User: The target is the molybdopterin synthase sulfur carrier subunit from Verrucomicrobiae: MVRVIFFSVLRELTGVEEAEISMVCGETQVSDILQQVYHDYPRIESWNTKLLIAINGEFADRSDLLGDGDELALMPPVQGG

The starting antibody Fv, with chains H: and L: each numbered sequentially (target residues take no prefix), is: VH: QVQLQQSGPRLVRPSQTLSLTCAISGDSVYSNKDYWSWIRQSPSRGLEWLGRTRLKSSRENKYAVSVESRITVNPDTSRNQFTLQLNSVTPEDTALYYCARSVPPGPPASVFAYWGQGTLVTVSS VL: QSALTQPASVSGSPGQSITISCTGTSSDPRLLAFVHWYQQHPDKAPKVLLYEVSKRPSGVSSRFSGSKSGNTASLTISGLQAEDQADYHCQSQTTKSPGVFGGGTKLTVL

A model of the two together, with the target as the first chain:
């Protein structure tokens, strides 16, 4: 299971602060989890190319691998100061 | 409070391996998401992150591109410590070396909130 | 040539306000997404001054504030005091490094 954490406007668009997404057999990339996230929460799909991605508090690319129990943070690129 | 105490030699000859140890103490609970880093500082390059490990999941090590061919960071959870090994050193590796702990996961940001006291390592013949 | 550029030095008199800039040198959108600031006195390890652009840890004076606009993050010190004389470092992250540091700024209090 991967825990997906929604930040900022994504919380309002999904109606939740986090979701658990099942991993697939074999290697699971961030992009695989994002496909399932957009299926479950279609209102955030338009953000796809803009989202900043972090695994366990470190920035990551969509091709990076996820392990069981990892936290995937999804963040809009604009953070208010 | 977490405390980081560094140890290791202060003089290393060129071509040898620099080895430093960071001992962790205090009431902090280890998490499988904590990151433990080595950072060095020199007048010419300033602060420079070198690499980090996760004490409970050592397969997730990450290293700076500039040193990735020469560096190993090893966790030792049985002794509450982690080490730096930097192979094939040159005088350009002379620096003040710090170990540091990143704040545990929450916000998606790596903040180095806890630092060791620093070890000045000179690489010279 | 750090990916973050800071002025090498700044100076101010007691009671004045000063600002230290930290400018990204690349278009990577992550580079200035979350900027942290460290204060470092001589012979001491860096200490977190601000995190996530503008958040202050417990025990850090409200005289220290942070902001970001465009490709530049800024640390502002109001009511400058002698003990503020130190080196100041900005830090950000990329997918390659959790610790991208600026070159540092030496603040002199005159």
């Amino acid at each position: 299971m991967v825990r997906v954490i929604f930040f900022s406007v994504l919380r309002e668009l999904t109606g939740v602060e986090e979701a658990e997404i099942s991993m697939v057999c074999g290697e699971t990339q961030v992009s695989d989890i994002l496909q399932q996230v957009y299926h479950d929460y279609p209102r955030i799909e338009s953000w796809n190319t803009k989202l900043l991605i972090a695994i366990n508090g470190e920035f990551a690319d969509r091709s990076d691998l996820l392990g069981d129990g990892d936290e995937l943070a999804l963040m809009p690129p604009v953070q208010g100061g | 409070q977490v405390q980081l105490q560094q140890s290791g030699p202060r003089l290393v000859r060129p071509s040898q391996t620099l080895s430093l140890t960071c001992a962790i103490s205090g009431d902090s609970v280890y998490s499988n998401k904590d990151y433990w880093s080595w950072i060095r500082q020199s007048p010419s390059r300033g602060l420079e992150w070198l690499g980090r490990t996760r004490l409970k999941s050592s397969r997730e090590n990450k290293y700076a591109v500039s040193v990735e061919s020469r560096i190993t960071v090893n966790p030792d959870t049985s002794r509450n410590q982690f080490t730096l090994q930097l192979n094939s050193v040159t005088p350009e590796d002379t620096a003040l070396y710090y170990c540091a702990r990143s704040v545990p996961p929450g916000p998606p940001a790596s903040v180095f909130a806890y630092w060791g006291q620093g070890t000045l390592v000179t690489v010279s013949s | 040539q750090s990916a973050l550029t800071q002025p090498a030095s700044v100076s101010g008199s007691p009671g004045q306000s000063i600002t230290i800039s930290c400018t990204g040198t690349s278009s990577d959108p992550r580079l200035l997404a979350f900027v942290h600031w460290y204060q470092q006195h001589p012979d001491k390890a860096p200490k977190v001054l601000l995190y996530e652009v503008s958040k202050r840890p417990s025990g850090v004076s409200s005289r220290f504030s942070g902001s970001k606009s465009g490709n530049t993050a800024s640390l502002t010190i109001s009511g400058l005091q002698a003990e503020d004389q130190a080196d100041y470092h900005c830090q950000s992250q990329t997918t390659k490094s959790p610790g991208v540091f600026g070159g540092g700024t030496k603040l002199t209090v005159l």

Advisor: All structures and binding outcomes here are computed predictions, not experimental measurements.

User: The first variant is H:R52→Y + H:P108→T + L:P98→H. H:R52 forms a salt bridge with the target's E58, L:P98 rests against E58, and H:P108 contacts F7, A54 and M75. Is predicted binding lower or higher?

Advisor: Much lower, so the starting design remains the parent. No reliable bound pose emerges. Losing a charge pair and a nonpolar contact could explain this, but the edits cannot be judged separately.

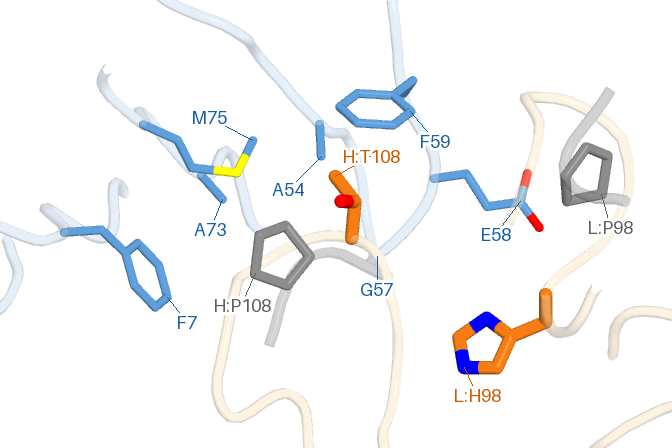
H:P108→T and L:P98→H near F7, A54, E58, F59 and M75, with old side chains gray, new ones orange and target residues blue. Dashes in these pictures mark polar contacts in a single prediction; only those that persist from model to model count as bonds in the text.

User: L:P29 touches L52, and L:T94 grazes F59. Does L:P29→L + L:T94→W make a weaker binder?

Advisor: Yes, far weaker in the prediction, and the parent stays. The binder cannot be placed with confidence, so poor accommodation of the larger side chains is only a guess.

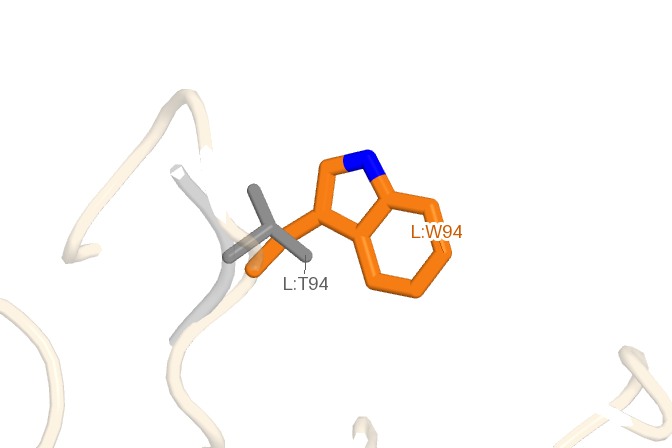
L:T94→W laid onto the parent's pose, with no target residue close enough to draw.

User: H:E60, in CDR-H2, has no stable target contact. Does H:E60→R tend to improve or spoil binding?

Advisor: It greatly improves predicted binding, and this variant becomes the parent. The arginine has no stable contact either, while L:K68 gains one with G80 and H:K33 leaves E71. The site is rich in acidic residues, so removing a negative charge may relieve repulsion.

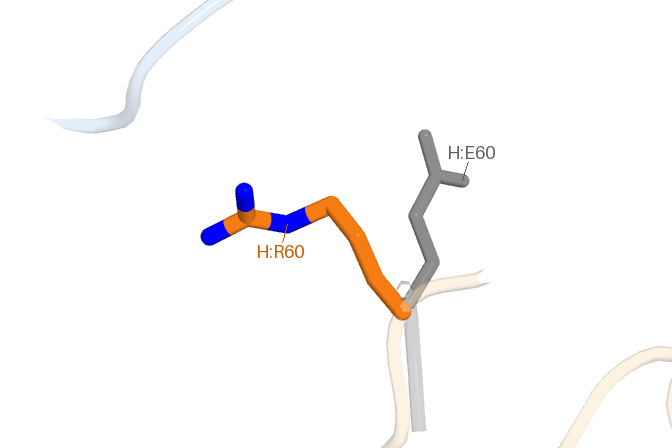
H:E60→R, with no target residue close enough to draw.

User: H:S110 grazes G57 and E58, L:P29 touches L52, and L:P98 touches E58. Is H:S110→E + L:P29→L + L:P98→A a good or bad idea?

Advisor: Bad; predicted binding drops sharply, and the edits are discarded. There is no trustworthy pose to inspect. A glutamate near E58 might be repelled, though either proline replacement could also contribute.

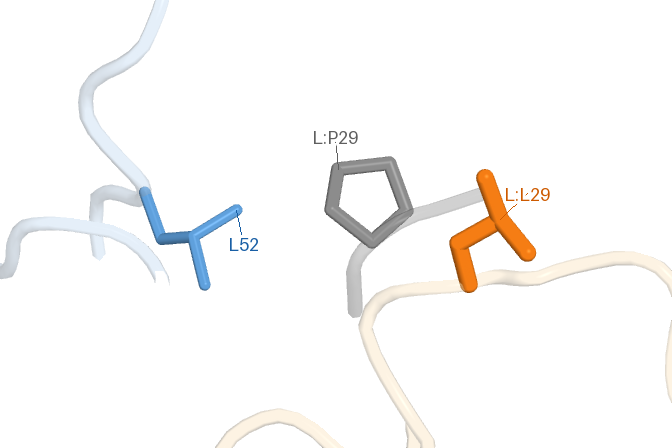
L:P29→L beside L52.

User: H:N32 has no stable contact, H:P104 lies against G57, and L:T94 grazes F59. Is binding lower or higher after H:N32→K + H:P104→S + L:T94→R?

Advisor: Much lower, as modelled, so the parent stays. The pose shifts, H:K32 only brushes E71, and the other new residues find no steady partner. L:R30 pairs with D61 and L:V53 meets V78, but H:Y35 and H:R52 lose E58, and L:P29 loses L52. Extra positive charge apparently is not enough by itself.

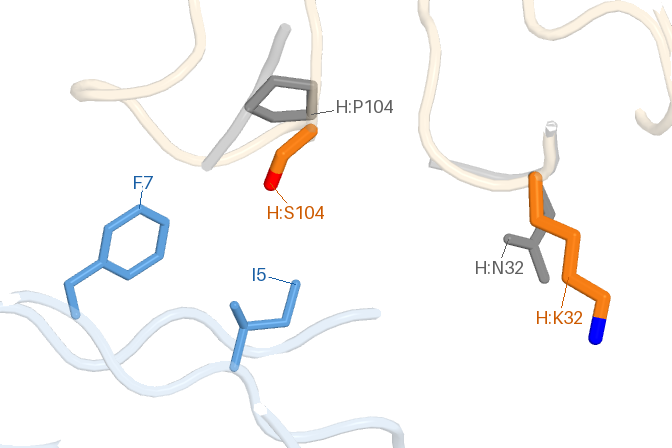
H:P104→S and H:N32→K with I5 and F7, the parent laid onto the new pose.

User: H:P108, in CDR-H3, touches A54, G57, F59 and M75, while L:L32 has no steady contact. Does H:P108→F + L:L32→M weaken binding?

Advisor: No, it is predicted to strengthen it, and both edits carry forward. In a shifted pose, H:F108 covers F7, A54, F59, A73, L74 and M75. H:P107 and H:A109 form backbone hydrogen bonds with G57, H:R54 pairs with D70, and L:K68 leaves G80. An aromatic ring plausibly suits this hydrophobic patch, but a contribution from L:M32, still without steady contact, cannot be excluded.

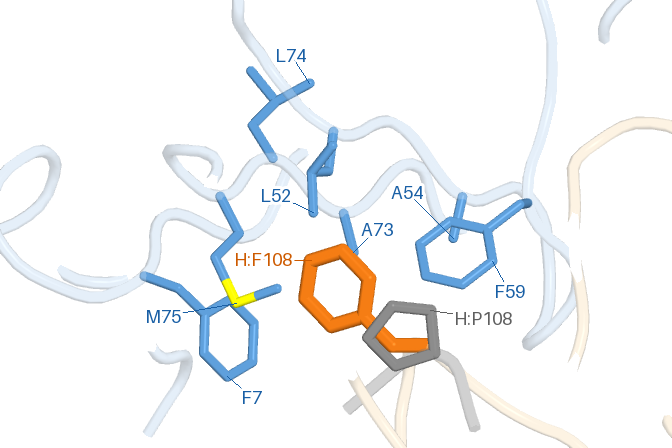
H:P108→F among F7, A54, F59, A73, L74 and M75.

User: L:P29, in CDR-L1, sits against L52. Does L:P29→Y improve or spoil binding?

Advisor: It seems to do neither in the prediction, so proline stays. Tyrosine touches L52 and P77 and hydrogen-bonds to the backbone of K50 and L51, while H:F108 also reaches L52. The extra contacts bring no clear benefit.

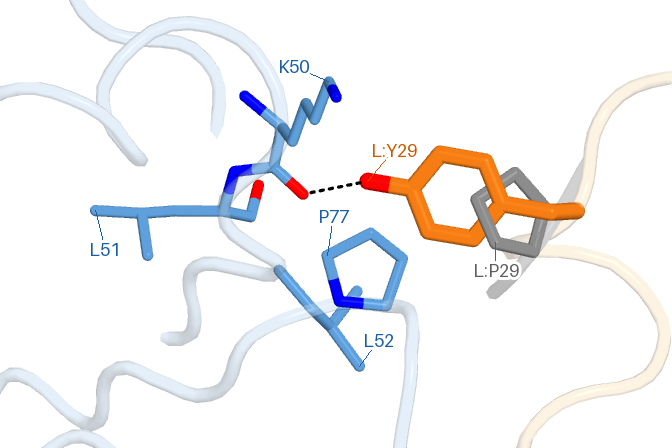
L:P29→Y with K50, L51, L52 and P77.

User: H:Y35 touches N56 and E58 and hydrogen-bonds to the N56 backbone. H:P104 grazes N56 and G57, and H:A109 shares a backbone hydrogen bond with G57. H:Y35→S + H:P104→A + H:A109→S: good idea or bad?

Advisor: Good; predicted affinity rises, making this the parent. H:S35 only brushes E58, while H:A104 and H:S109 keep their predecessors' contacts. H:N32 gains a hydrogen bond to D70, and H:R54 switches its salt bridge from D70 to E58. Less bulk may let the loops settle differently, though no single edit can be credited.

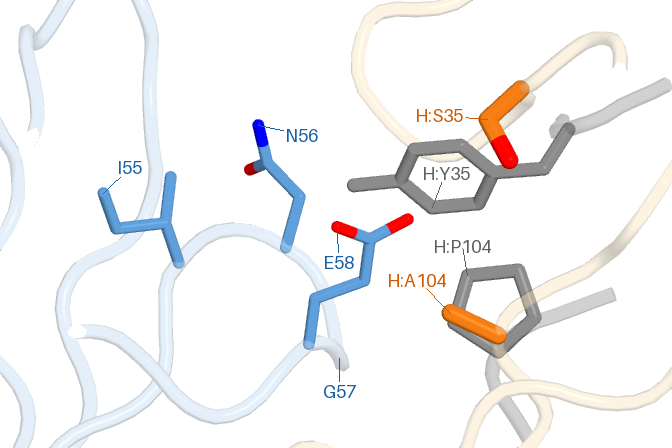
H:Y35→S and H:P104→A near I55, N56, G57 and E58.

User: H:V29 has no stable contact, H:K33 now pairs with E71, and H:F108 covers the hydrophobic patch. Is binding lower or higher after H:V29→T + H:K33→Y + H:F108→I?

Advisor: Lower by prediction, and the parent stays. H:T29 remains unengaged. H:Y33 touches N56, G57 and E71, trading the salt bridge for a hydrogen bond, and H:I108 keeps only F7, A54 and M75. H:P107 gains I5 and L:F34 gains M75, but H:N32 loses its hydrogen bonds to D70 and the D68 backbone. Thinner coverage of the patch and lost polar interactions may both matter.

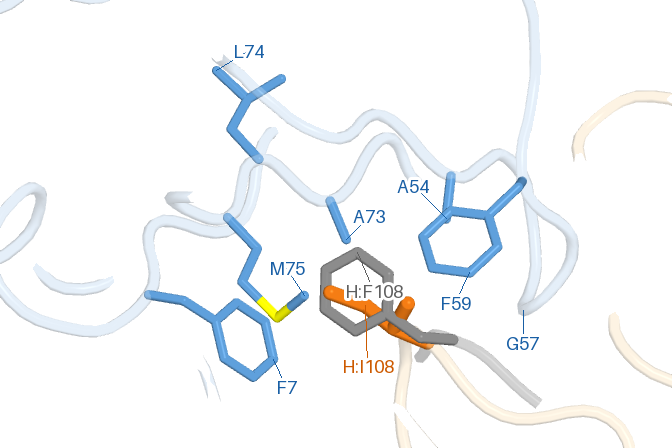
H:F108→I with F7, A54, F59, A73, L74 and M75.

User: H:R60 now touches L65 and pairs with D70, L:R30 lies against L52 and F59, and H:F108 covers its patch. Does H:R60→K + H:F108→I + L:R30→G make a weaker binder?

Advisor: Yes, it is computed to be weaker and is not kept. H:K60 has no steady contact, H:I108 holds only A54 and M75, and L:G30 scarcely reaches L52 and F59. L:T95 also loses D61. New salt bridges from H:R59 to D70 and H:K62 to E58, and an H:P107 contact with I5, apparently cannot offset the reduced packing.

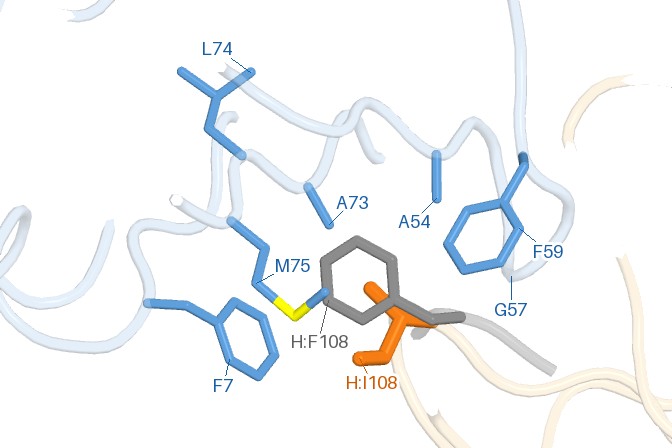
H:F108→I beside F7, A54, F59 and M75.

User: H:P107, in CDR-H3, rests on F7. Does H:P107→I tend to improve or spoil binding?

Advisor: It badly spoils predicted binding, so proline stays. Isoleucine touches I5, F7 and A73, and both it and H:S110 hydrogen-bond to the G57 backbone. However, H:S109 loses its bond to G57, and H:N32 loses those to D68 and D70. Proline restricts the backbone and may hold a loop shape worth more than the added contacts.

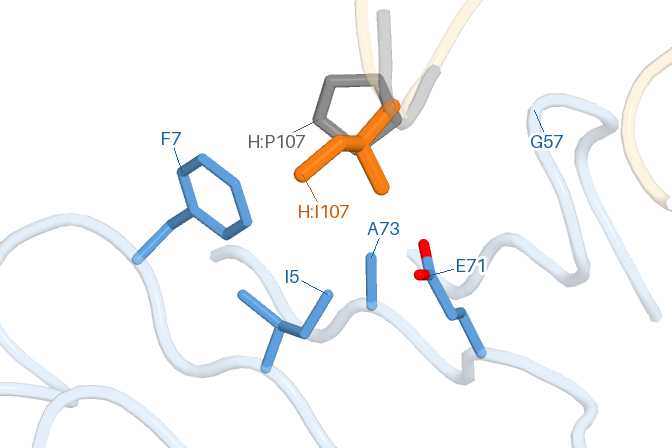
H:P107→I with I5, F7, G57, E71 and A73.

User: H:R60 has its L65 contact and D70 salt bridge. Is H:R60→Y a good or bad idea?

Advisor: Neither, really. Predicted binding holds about steady, and arginine stays. Tyrosine lies against L65 and G67 without the salt bridge. Perhaps avoiding the original glutamate matters more here than carrying a positive charge.

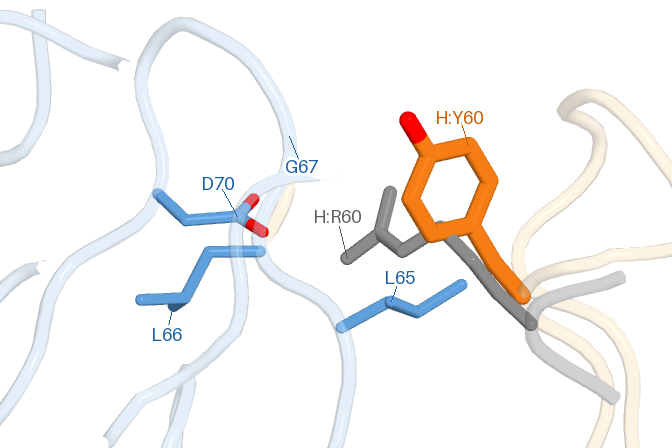
H:R60→Y near L65, L66, G67 and D70.

User: H:A104 grazes N56 and G57, and H:S109 has a backbone hydrogen bond with G57. Is binding lower or higher after H:A104→H + H:S109→N?

Advisor: Lower in the model, so neither edit is kept. H:H104 rests on G57, H:N109 keeps the backbone bond, and L:F34 gains M75, but H:N32 loses D70. The larger side chains may disturb how neighbouring loops sit.

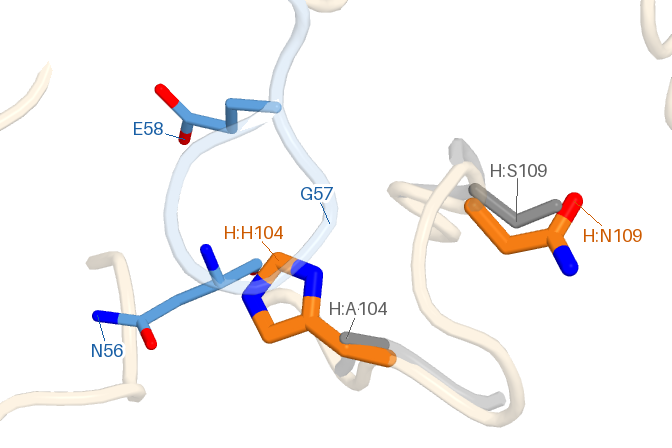
H:A104→H and H:S109→N beside N56, G57 and E58.

User: L:T94, in CDR-L3, only grazes F59. Does L:T94→W alone weaken binding?

Advisor: Yes, binding is expected to weaken, and threonine stays. Tryptophan also just grazes F59, so the contacts do not explain the loss. This edit may have contributed to the earlier drop alongside L:P29→L.

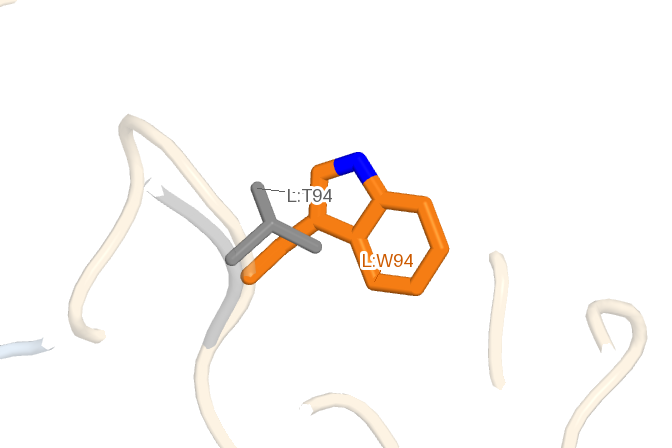
L:T94→W, with no target residue close enough to draw.

User: H:S110, in CDR-H3, lightly touches G57 and E58. Does H:S110→N improve or spoil binding?

Advisor: It seems to do neither in the prediction, and serine stays. Asparagine sits against E58 and H:K33 gains N56, changes apparently too minor to matter.

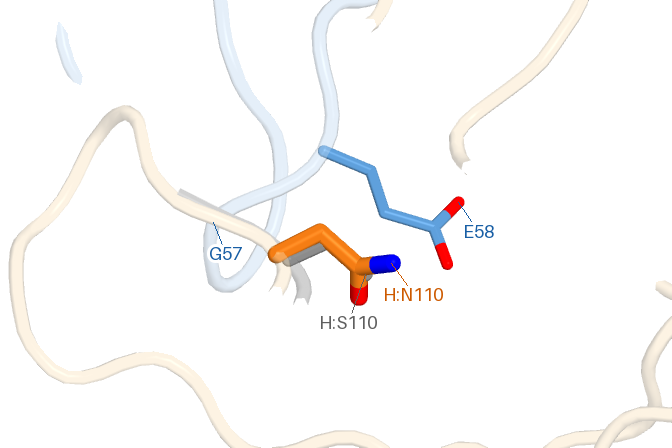
H:S110→N beside G57 and E58.

User: H:K33 and H:R54 form salt bridges with E71 and E58 respectively, and H:F108 covers the hydrophobic patch. H:K33→Y + H:R54→Y + H:F108→I: good idea or bad?

Advisor: Bad; predicted binding falls steeply, and the parent stays. H:Y33 touches N56, H:Y54 barely reaches E58, and H:I108 keeps only F7 and M75. H:N32 loses D68 and D70, although H:P107 gains I5 and L:A33 gains F59. Losing charge pairs together with the aromatic packing is a likely cause.

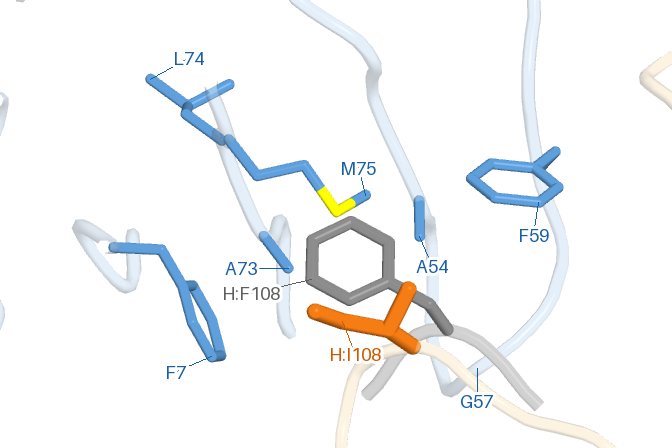
H:F108→I near F7, A54, G57, F59 and M75.

User: Which design is best overall, and what does this target want?

Advisor: The best carries H:Y35→S + H:E60→R + H:P104→A + H:P108→F + H:A109→S + L:L32→M and is predicted to bind far better than the start, with a confidently modelled interface: VH: QVQLQQSGPRLVRPSQTLSLTCAISGDSVYSNKDSWSWIRQSPSRGLEWLGRTRLKSSRRNKYAVSVESRITVNPDTSRNQFTLQLNSVTPEDTALYYCARSVAPGPFSSVFAYWGQGTLVTVSS VL: QSALTQPASVSGSPGQSITISCTGTSSDPRLMAFVHWYQQHPDKAPKVLLYEVSKRPSGVSSRFSGSKSGNTASLTISGLQAEDQADYHCQSQTTKSPGVFGGGTKLTVL

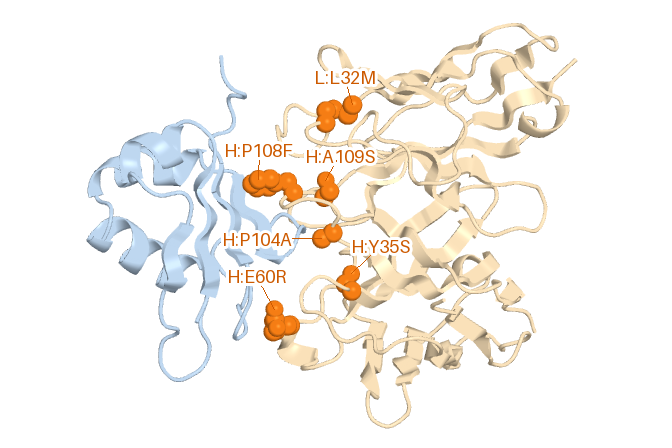
The final complex, with the target pale blue, the binder pale orange and side chains that differ from the start as orange spheres.

The predictions favor an aromatic H:F108 on the hydrophobic patch around F7, A54, F59 and M75, with a rigid H:P107 beside it. Small residues at H:35, H:104 and H:109 suit the N56 to E58 stretch as a group, with H:S109 bonding to G57 through its backbone. On the light chain, L:P29 and L:R30 cover L52, while L:Q93, L:T95 and L:P98 line E58 to D61.

Around this core, they favor basic and polar side chains facing the target's acids: H:R52 and H:R54 at E58, H:K33 at E71, H:R59 at E27, H:K62 at D64, and H:N32 and H:R60 at D70. Tyrosine serves about equally well at H:60.

They disfavor glutamate at H:60, isoleucine at H:107 and tryptophan at L:94. Every variant with isoleucine at H:108 also fares worse, though always alongside other edits, as does every variant that loses the hydrogen bond from H:N32 to D70. More contacts alone do not reliably improve predicted binding.